Tuning an antibody Fv against a response regulator

The binder covers a patch where helices give way to loops on a Desulfobacteraceae response regulator, a protein with CheY-like receiver, AAA-type ATPase and DNA-binding domains. The sequence shown may represent just one domain.

Target: MEQIKKSILIVDDEIYIRQSFIDYFEDRDWLVFDAESCEAALEMLKTQVCSAAIVDIRMTGMNGETFIKNASKTYPDMVFIICTGSPEYEKSEDMIQLSNVADQVFGKPMICIDKLEETILCMFAGKNS

Starting antibody Fv: VH: EVQLVESGGGLIQPGGSLRLSCVVSGFDVSFKQMSWIRQAPGKGLEWVSVINRLGNINYADSVKGRFTISRDSSQNTLYLQMNSLRAEDTAVYYCARGSPLSEAWGQGTLVTVSS VL: DIQMTQSPSPLSASVGDRVTITCQASQDIEIFLNWYQQKPGKAPKLLIHDASNLQAGVPSRFSGSGSGTDFTFTISSLQPEDIATYYCQQFDKYPLTFGGGTKVEIK

The predicted pose of the binder on its target:
Amino acid sequence: MEQIKKSILIVDDEIYIRQSFIDYFEDRDWLVFDAESCEAALEMLKTQVCSAAIVDIRMTGMNGETFIKNASKTYPDMVFIICTGSPEYEKSEDMIQLSNVADQVFGKPMICIDKLEETILCMFAGKNS
Amino acid sequence: EVQLVESGGGLIQPGGSLRLSCVVSGFDVSFKQMSWIRQAPGKGLEWVSVINRLGNINYADSVKGRFTISRDSSQNTLYLQMNSLRAEDTAVYYCARGSPLSEAWGQGTLVTVSS
Amino acid sequence: DIQMTQSPSPLSASVGDRVTITCQASQDIEIFLNWYQQKPGKAPKLLIHDASNLQAGVPSRFSGSGSGTDFTFTISSLQPEDIATYYCQQFDKYPLTFGGGTKVEIK
Repeated sequence: MEQIKKSILIVDDEIYIRQSFIDYFEDRDWLVFDAESCEAALEMLKTQVCSAAIVDIRMTGMNGETFIKNASKTYPDMVFIICTGSPEYEKSEDMIQLSNVADQVFGKPMICIDKLEETILCMFAGKNS
Repeated sequence: EVQLVESGGGLIQPGGSLRLSCVVSGFDVSFKQMSWIRQAPGKGLEWVSVINRLGNINYADSVKGRFTISRDSSQNTLYLQMNSLRAEDTAVYYCARGSPLSEAWGQGTLVTVSS
Repeated sequence: DIQMTQSPSPLSASVGDRVTITCQASQDIEIFLNWYQQKPGKAPKLLIHDASNLQAGVPSRFSGSGSGTDFTFTISSLQPEDIATYYCQQFDKYPLTFGGGTKVEIK
């Protein structure tokens, strides 16, 4: 019988940002995957099940909201956290209505990764964020 | 090996109540989205209800207020409590697991509602 | 509610024929559509998810295509074991809805 995995997918086009998340979550015994684009992330999810994703909204190609909308419907057991460097960003109505997307949007540069992890773990426990 | 086994079906009069169970093995019922789907004899499939990993629930309009989906991870079991049953609720009831949606199904349990 | 209309229903074909089933949604559902096979007396089985993605272990003669409102399911060469009823289902919005089904028979 397979145990619950703490597994996380980091979707961000900046390698420095991805490496910061990789370092944090690996140190906390998560299985960590990363993707440089939303398209790469969708392809990876076809063969690798993840429990959570941290998604940058502004990327070239498919934007992060489009990725989250698609992935949350296909993989309803995943939890999604939005992380953005845009201070003016507000979640669209579509994002607000998705129950597996965290209410809190996290800003870049990321100074409270521990709060982001806490949010994910609360959502795993079936609590609304 | 993933298995889903429904039980609790039977014959009941209109207005009655019945609780269906779906015992699962090969995974934890609380960590996957779980659904009930029904099929009236000789008819097509109708989605009934879903509960996702986070505990969020949706129902078909035809059963809202009468049916309640729930789960118990200690028993590894999904439930459907059916109240105020009507003749049109007569169907085989399937439980299904899924990412992607409804990727694994049980074999169903028959509920017959007649006077 | 999103209505799903399948055609044809029923369908008769010979072994080896190419079989095409269509599913039309009453509004745009992007790619959020699944195809299921149900043999008599059995539970349904997921064949294709997200319009075109073949489930592991499903024979390659099965395929799906489409987006928006118009979707197609194809069996490239009908085999005797493919006698079943086929259903589409949208999962874009609640309530989730199935098409009416297409019963495929060998003539």

Numbering is sequential along each chain, and binder residues are marked heavy-chain or light-chain. Initially, the light chain meets target N70, K73 and T74, while the heavy chain covers target P76, D77, S99, N100, M123 and F124. Every structure and every effect on binding here comes from computation, not experiment. Each candidate is compared with the parent sequence, the best design so far.

1. Light-chain D50 hydrogen-bonds to target T74, and light-chain F91 rests against target K73. Is light-chain D50T+F91D expected to increase affinity? Prediction: No; a large decrease is expected. The candidate cannot be placed reliably on the target. Losing the carboxylate or the aromatic ring may loosen the hold on this helix, but their effects cannot be separated.

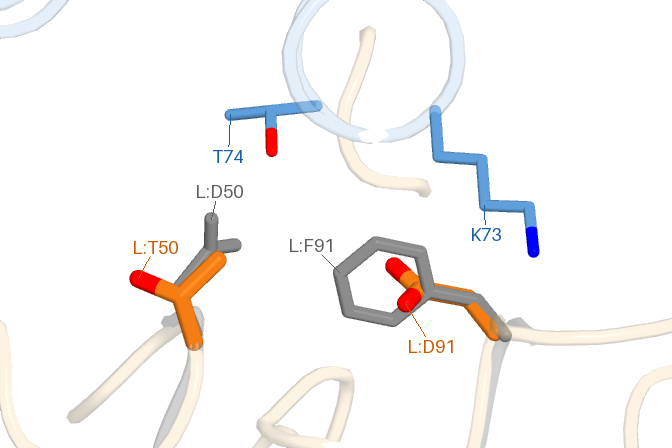
Light-chain D50T+F91D laid onto the parent's pose beside target K73 and T74, with old side chains gray, new ones orange and target residues blue. In every panel, a dashed line is a polar contact in that particular model; only those that persist from model to model count as bonds in the text.

2. Heavy-chain F31 grazes target D77, heavy-chain R53 lies against target D77 and F124, and heavy-chain S99 hydrogen-bonds to target D77. Light-chain F91 touches target K73. Would heavy-chain F31L+R53K+S99W with light-chain F91Y outcompete the parent sequence? Prediction: No, plausibly it would lose badly. No dependable binding mode emerges. Tryptophan may crowd the serine's site, though any of these mutations could be responsible.

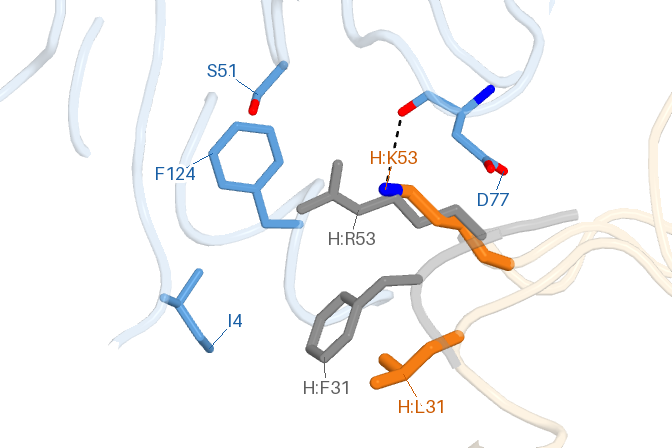
Heavy-chain F31L+R53K near target I4, D77 and F124.

3. Heavy-chain N56 hydrogen-bonds to target S99. How would binding shift with heavy-chain N56D? Prediction: It would probably strengthen. Aspartate keeps the bond, and its charge may make it a better acceptor for the serine. Heavy-chain N52 loses its bond to that serine, but heavy-chain F31 reaches target Q3, heavy-chain R53 bonds to the backbone of target F124, and light-chain N53 bonds to target K46. This candidate becomes the parent sequence.

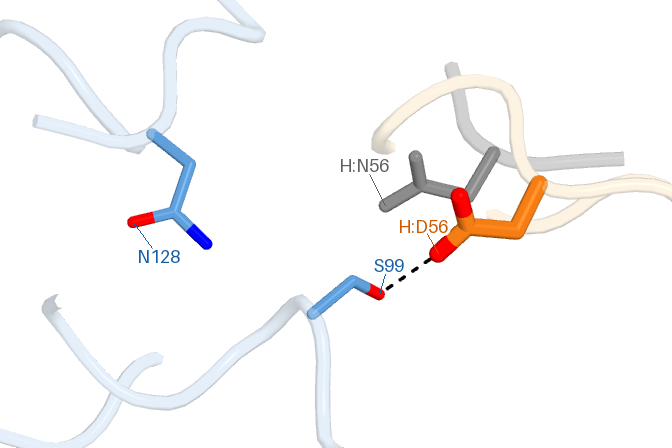
Heavy-chain N56D with target S99 and N128.

4. Heavy-chain R53 now touches target I4 and hydrogen-bonds to the backbone of target D77, M123 and F124. Light-chain F32 sits against target N70 and K73. Does binding get worse or better with heavy-chain R53H plus light-chain F32W? Prediction: Much worse, most likely. The modelled arrangement becomes uncertain. Histidine may fit poorly, or tryptophan may be too bulky beside the helix.

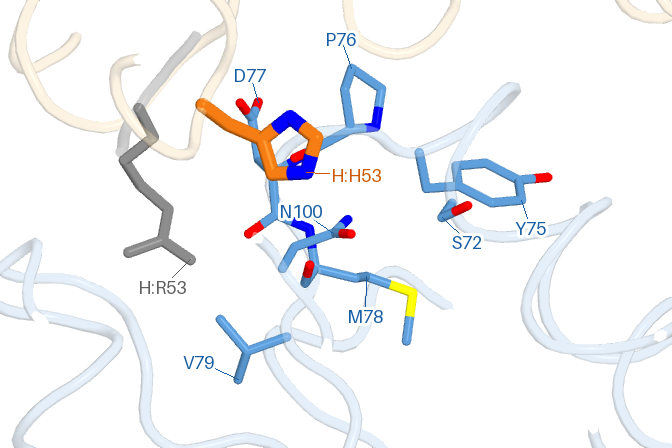
Heavy-chain R53H laid onto the parent's pose, near target P76, D77 and V79.

5. Heavy-chain G98 only skims target P76 and D77. What's the likely effect of heavy-chain G98Y? Prediction: Likely a gain in binding. Tyrosine settles against target P76, and heavy-chain P100 gains contact with target T74 and Y75. Aromatic rings pair well with proline, which may outweigh the loss of the hydrogen bond from heavy-chain S99 to target D77. The mutation is kept.

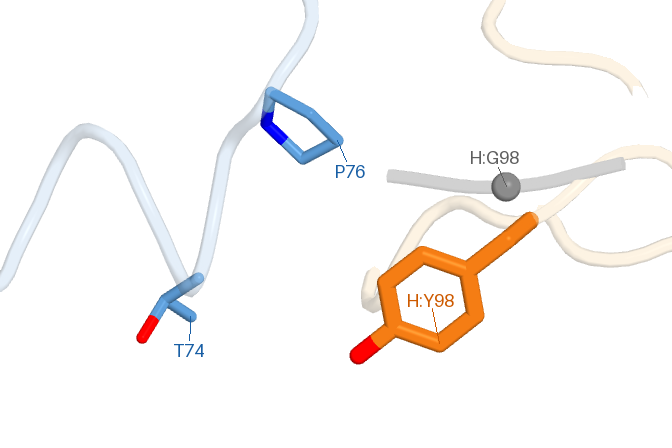
Heavy-chain G98Y beside target T74 and P76.

6. Heavy-chain F27 brushes target E2. Is heavy-chain F27I an upgrade over the parent sequence? Prediction: No, it's a sideways move. Isoleucine only grazes target M1 and E2, suggesting a position too peripheral to matter much. Shifts elsewhere, including a salt bridge from heavy-chain R97 to target D77, bring no net benefit, and the parent sequence stays.

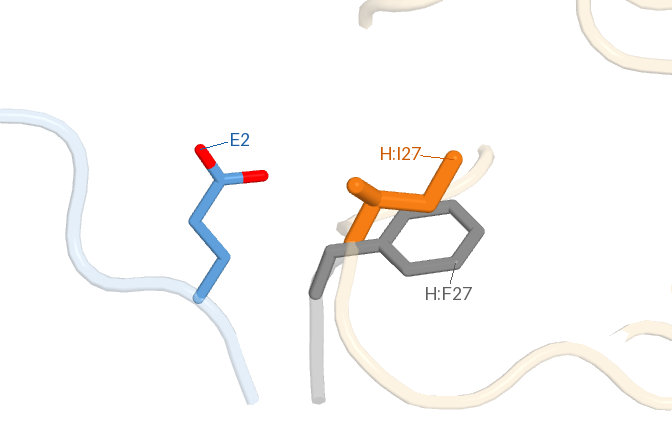
Heavy-chain F27I near target E2.

7. Heavy-chain G55 has no lasting contact with the target. Is heavy-chain G55A expected to increase affinity? Prediction: No; essentially no change is expected. The added methyl just reaches target N128, probably burying too little surface to help. Glycine stays.

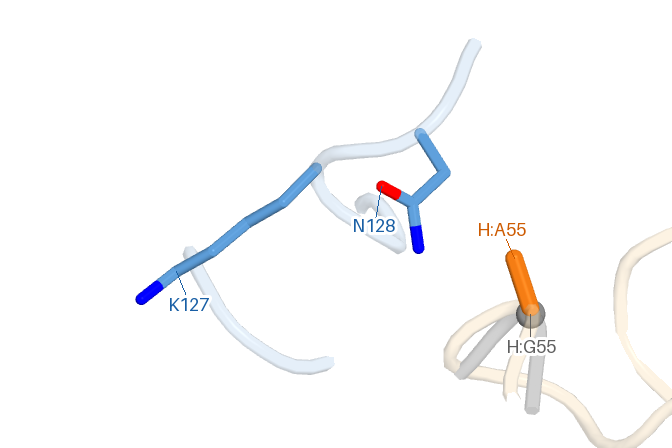
Heavy-chain G55A near target K127 and N128.

8. Heavy-chain F31 rests on target I4, while heavy-chain R53 lies against target D77 and F124 and bonds to the former's backbone. Would heavy-chain F31W+R53L outcompete the parent sequence? Prediction: Yes, plausibly it would. Tryptophan spans target I4 and F124, leucine keeps the arginine's packing without its hydrogen bond, and heavy-chain K32 now meets target D77. Better coverage of a nonpolar patch may explain the gain, though neither mutation is tested alone. Both are carried forward.

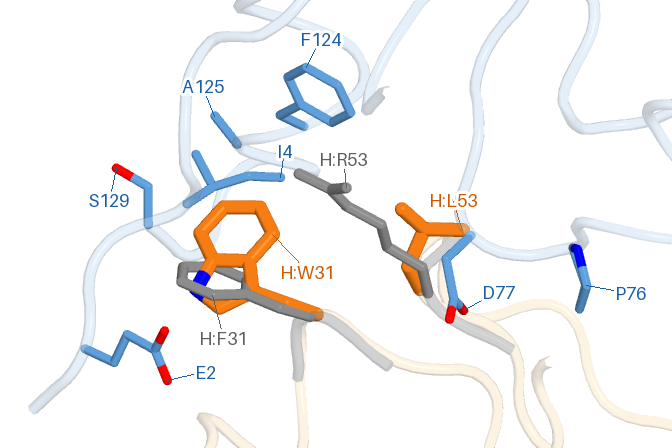
Heavy-chain F31W+R53L among target I4, D77 and F124.

9. Heavy-chain L101 contacts target T47, Q48 and V49. Light-chain D92 forms a salt bridge and a backbone hydrogen bond with target K73. How would binding shift with heavy-chain L101V plus light-chain D92N? Prediction: It would likely weaken. Valine reaches only target V49, and asparagine hydrogen-bonds to target K73 but cannot pair charges with it. Either loss could matter, and neither mutation is kept.

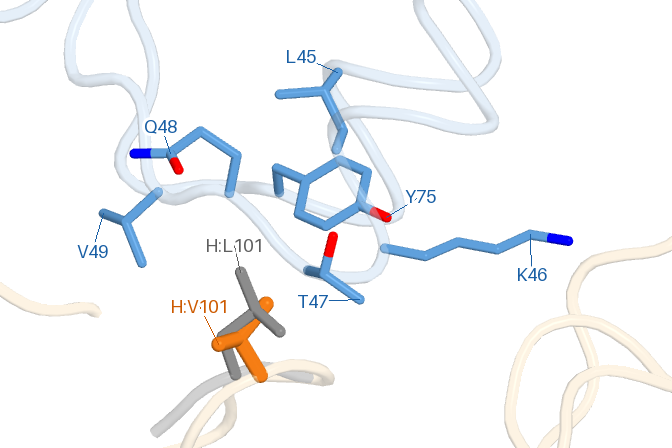
Heavy-chain L101V near target T47, Q48 and V49.

10. Heavy-chain W31 covers target I4 and F124, heavy-chain K32 touches target D77, heavy-chain N58 makes no persistent contact, and heavy-chain L101 meets target T47 through V49. Does binding get worse or better with heavy-chain W31Y+K32H+N58K+L101W? Prediction: Better, most likely. Tyrosine lies against target Q3 and I4, histidine adds a hydrogen bond to target D77, and the new lysine stays out of contact. Tryptophan nestles among target L45, Q48, V49, C50, Y75 and M78 and bonds to the backbone of target L45. Filling this largely nonpolar pocket is an attractive explanation, but the gain belongs to the whole set, which enters the parent sequence.

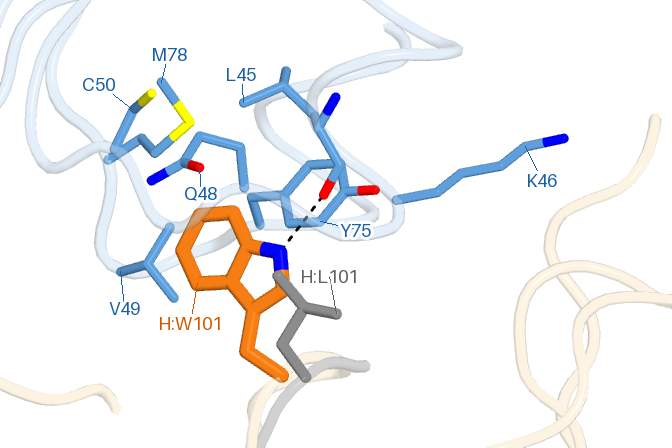
Heavy-chain L101W among target L45, V49, C50, Y75 and M78.

11. Heavy-chain N52 is again hydrogen-bonded to target S99. What's the likely effect of heavy-chain N52S? Prediction: Likely no real change. The shorter serine hardly reaches target S99, while heavy-chain Y31 gains contact with target F124. The lost bond seems either minor or compensated. Asparagine stays.

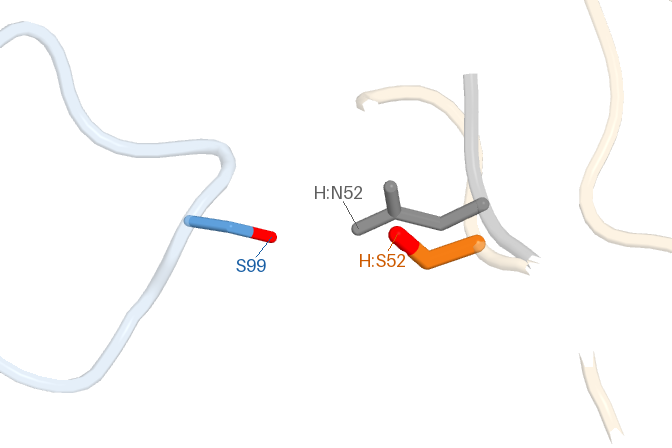
Heavy-chain N52S beside target S99.

12. Heavy-chain W101 occupies the pocket around target L45, V49, Y75 and M78. Is heavy-chain W101V an upgrade over the parent sequence? Prediction: No, it's a downgrade. Valine retains only target V49 and loses the hydrogen bond to the target backbone. This single mutation supports the idea that the pocket favors a large ring with a hydrogen-bond donor. Tryptophan stays.

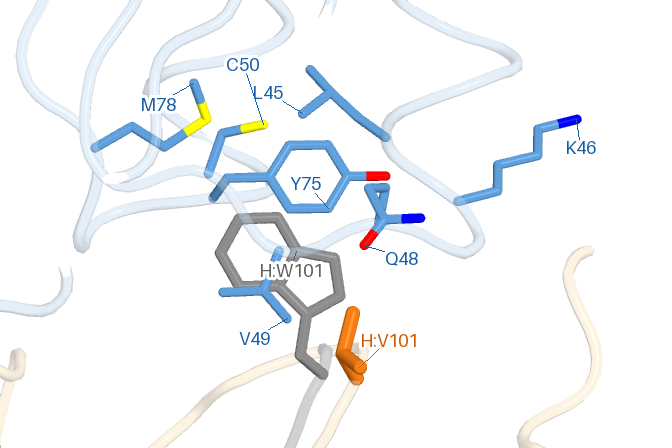
Heavy-chain W101V with target L45, V49, Y75 and M78.

13. Light-chain N53 hydrogen-bonds to target K46. Is light-chain N53T expected to increase affinity? Prediction: No; little if any change is expected. Threonine leans on the lysine instead, and that packing apparently serves about as well. The parent sequence is unchanged.

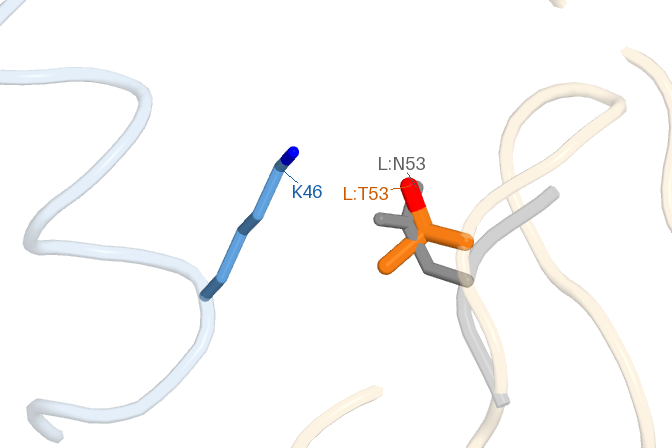
Light-chain N53T beside target K46.

14. Heavy-chain L53 rests against target D77. Would heavy-chain L53I outcompete the parent sequence? Prediction: Plausibly not; they look evenly matched. Isoleucine keeps the contact, and heavy-chain L54 picks up target N128. The site seems to accept either branching pattern, and leucine stays.

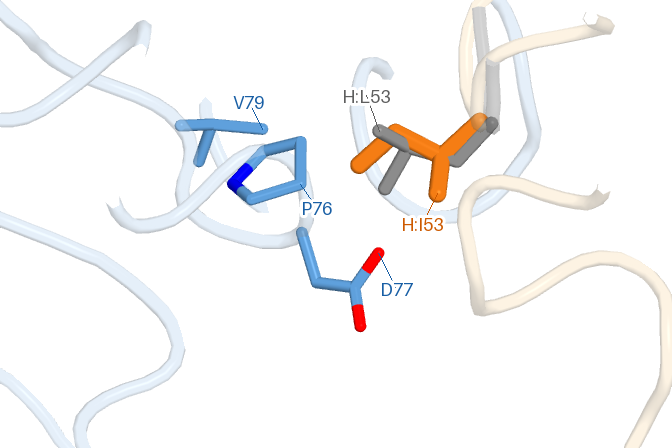
Heavy-chain L53I near target P76, D77 and V79.

15. Light-chain F91 lies against target K73, and light-chain D92 pairs with its charge. How would binding shift with light-chain F91T+D92Y? Prediction: It would likely weaken sharply. The binder no longer adopts a trustworthy position. Removing both the ring and the charge from their places around the lysine is a plausible cause, and the candidate is dropped.

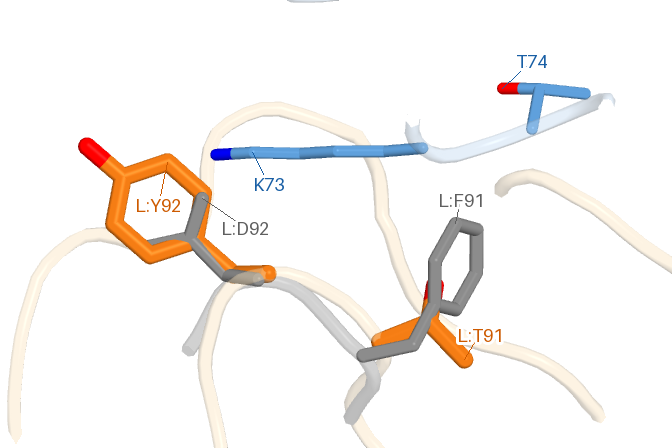
Light-chain F91T+D92Y laid onto the parent's pose, beside target K73 and T74.

16. Heavy-chain L54 contacts target S99, N100 and M123, and heavy-chain Y98 covers target P76. Does binding get worse or better with heavy-chain L54E+Y98G? Prediction: Far worse, most likely. The complex cannot be modelled with confidence. Glycine undoes an earlier predicted gain, and glutamate may bury a charge against methionine. Their shares are unknown, and neither is kept.

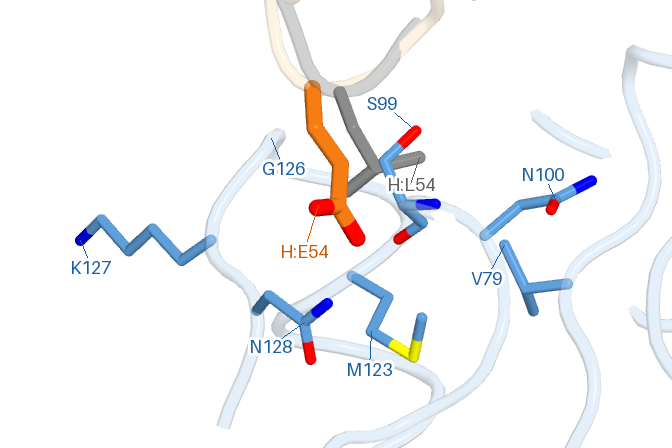
Heavy-chain L54E laid onto the parent's pose, near target S99, N100 and M123.

The best design is candidate 10, carrying heavy-chain F31Y+K32H+R53L+N56D+N58K+G98Y+L101W and the original light chain. It has a confidently modelled interface and is predicted to bind far better than the starting Fv.

Final design: VH: EVQLVESGGGLIQPGGSLRLSCVVSGFDVSYHQMSWIRQAPGKGLEWVSVINLLGDIKYADSVKGRFTISRDSSQNTLYLQMNSLRAEDTAVYYCARYSPWSEAWGQGTLVTVSS VL: DIQMTQSPSPLSASVGDRVTITCQASQDIEIFLNWYQQKPGKAPKLLIHDASNLQAGVPSRFSGSGSGTDFTFTISSLQPEDIATYYCQQFDKYPLTFGGGTKVEIK

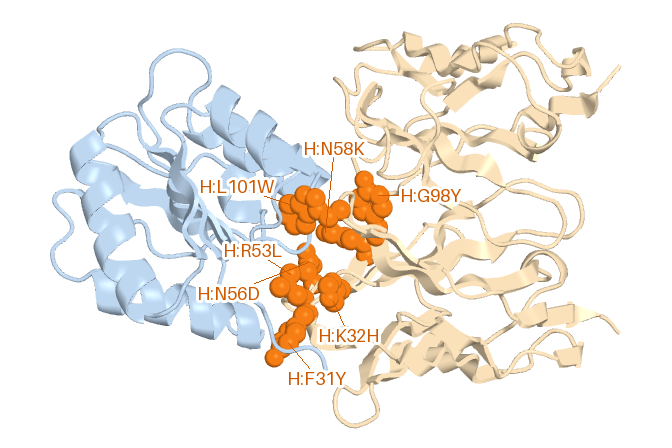
The final complex, with the target pale blue, the binder pale orange and side chains that differ from the start as orange spheres.

The predictions favor aromatic bulk in the third heavy-chain loop, with heavy-chain W101 in the pocket by target L45, Y75 and M78, and heavy-chain Y98 over target P76. They also favor heavy-chain D56 beside target S99. Single mutations support these choices. Evidence from combinations favors an aromatic at heavy-chain 31 near target I4, heavy-chain H32 bonding to target D77, and nonpolar side chains at heavy-chain 53 and 54, by target D77 and M123 respectively.

Around target K73 and T74, the predictions favor keeping the rings of light-chain F32 and F91 and the carboxylates of light-chain D50 and D92. Every candidate that alters them fares worse, though always with more than one mutation. They also weigh against valine at heavy-chain 101 and against combining a charge at heavy-chain 54 with loss of the ring at heavy-chain 98. Heavy-chain 27, 52 and 55 and light-chain 53 appear to tolerate the modest substitutions tried, without gaining from them.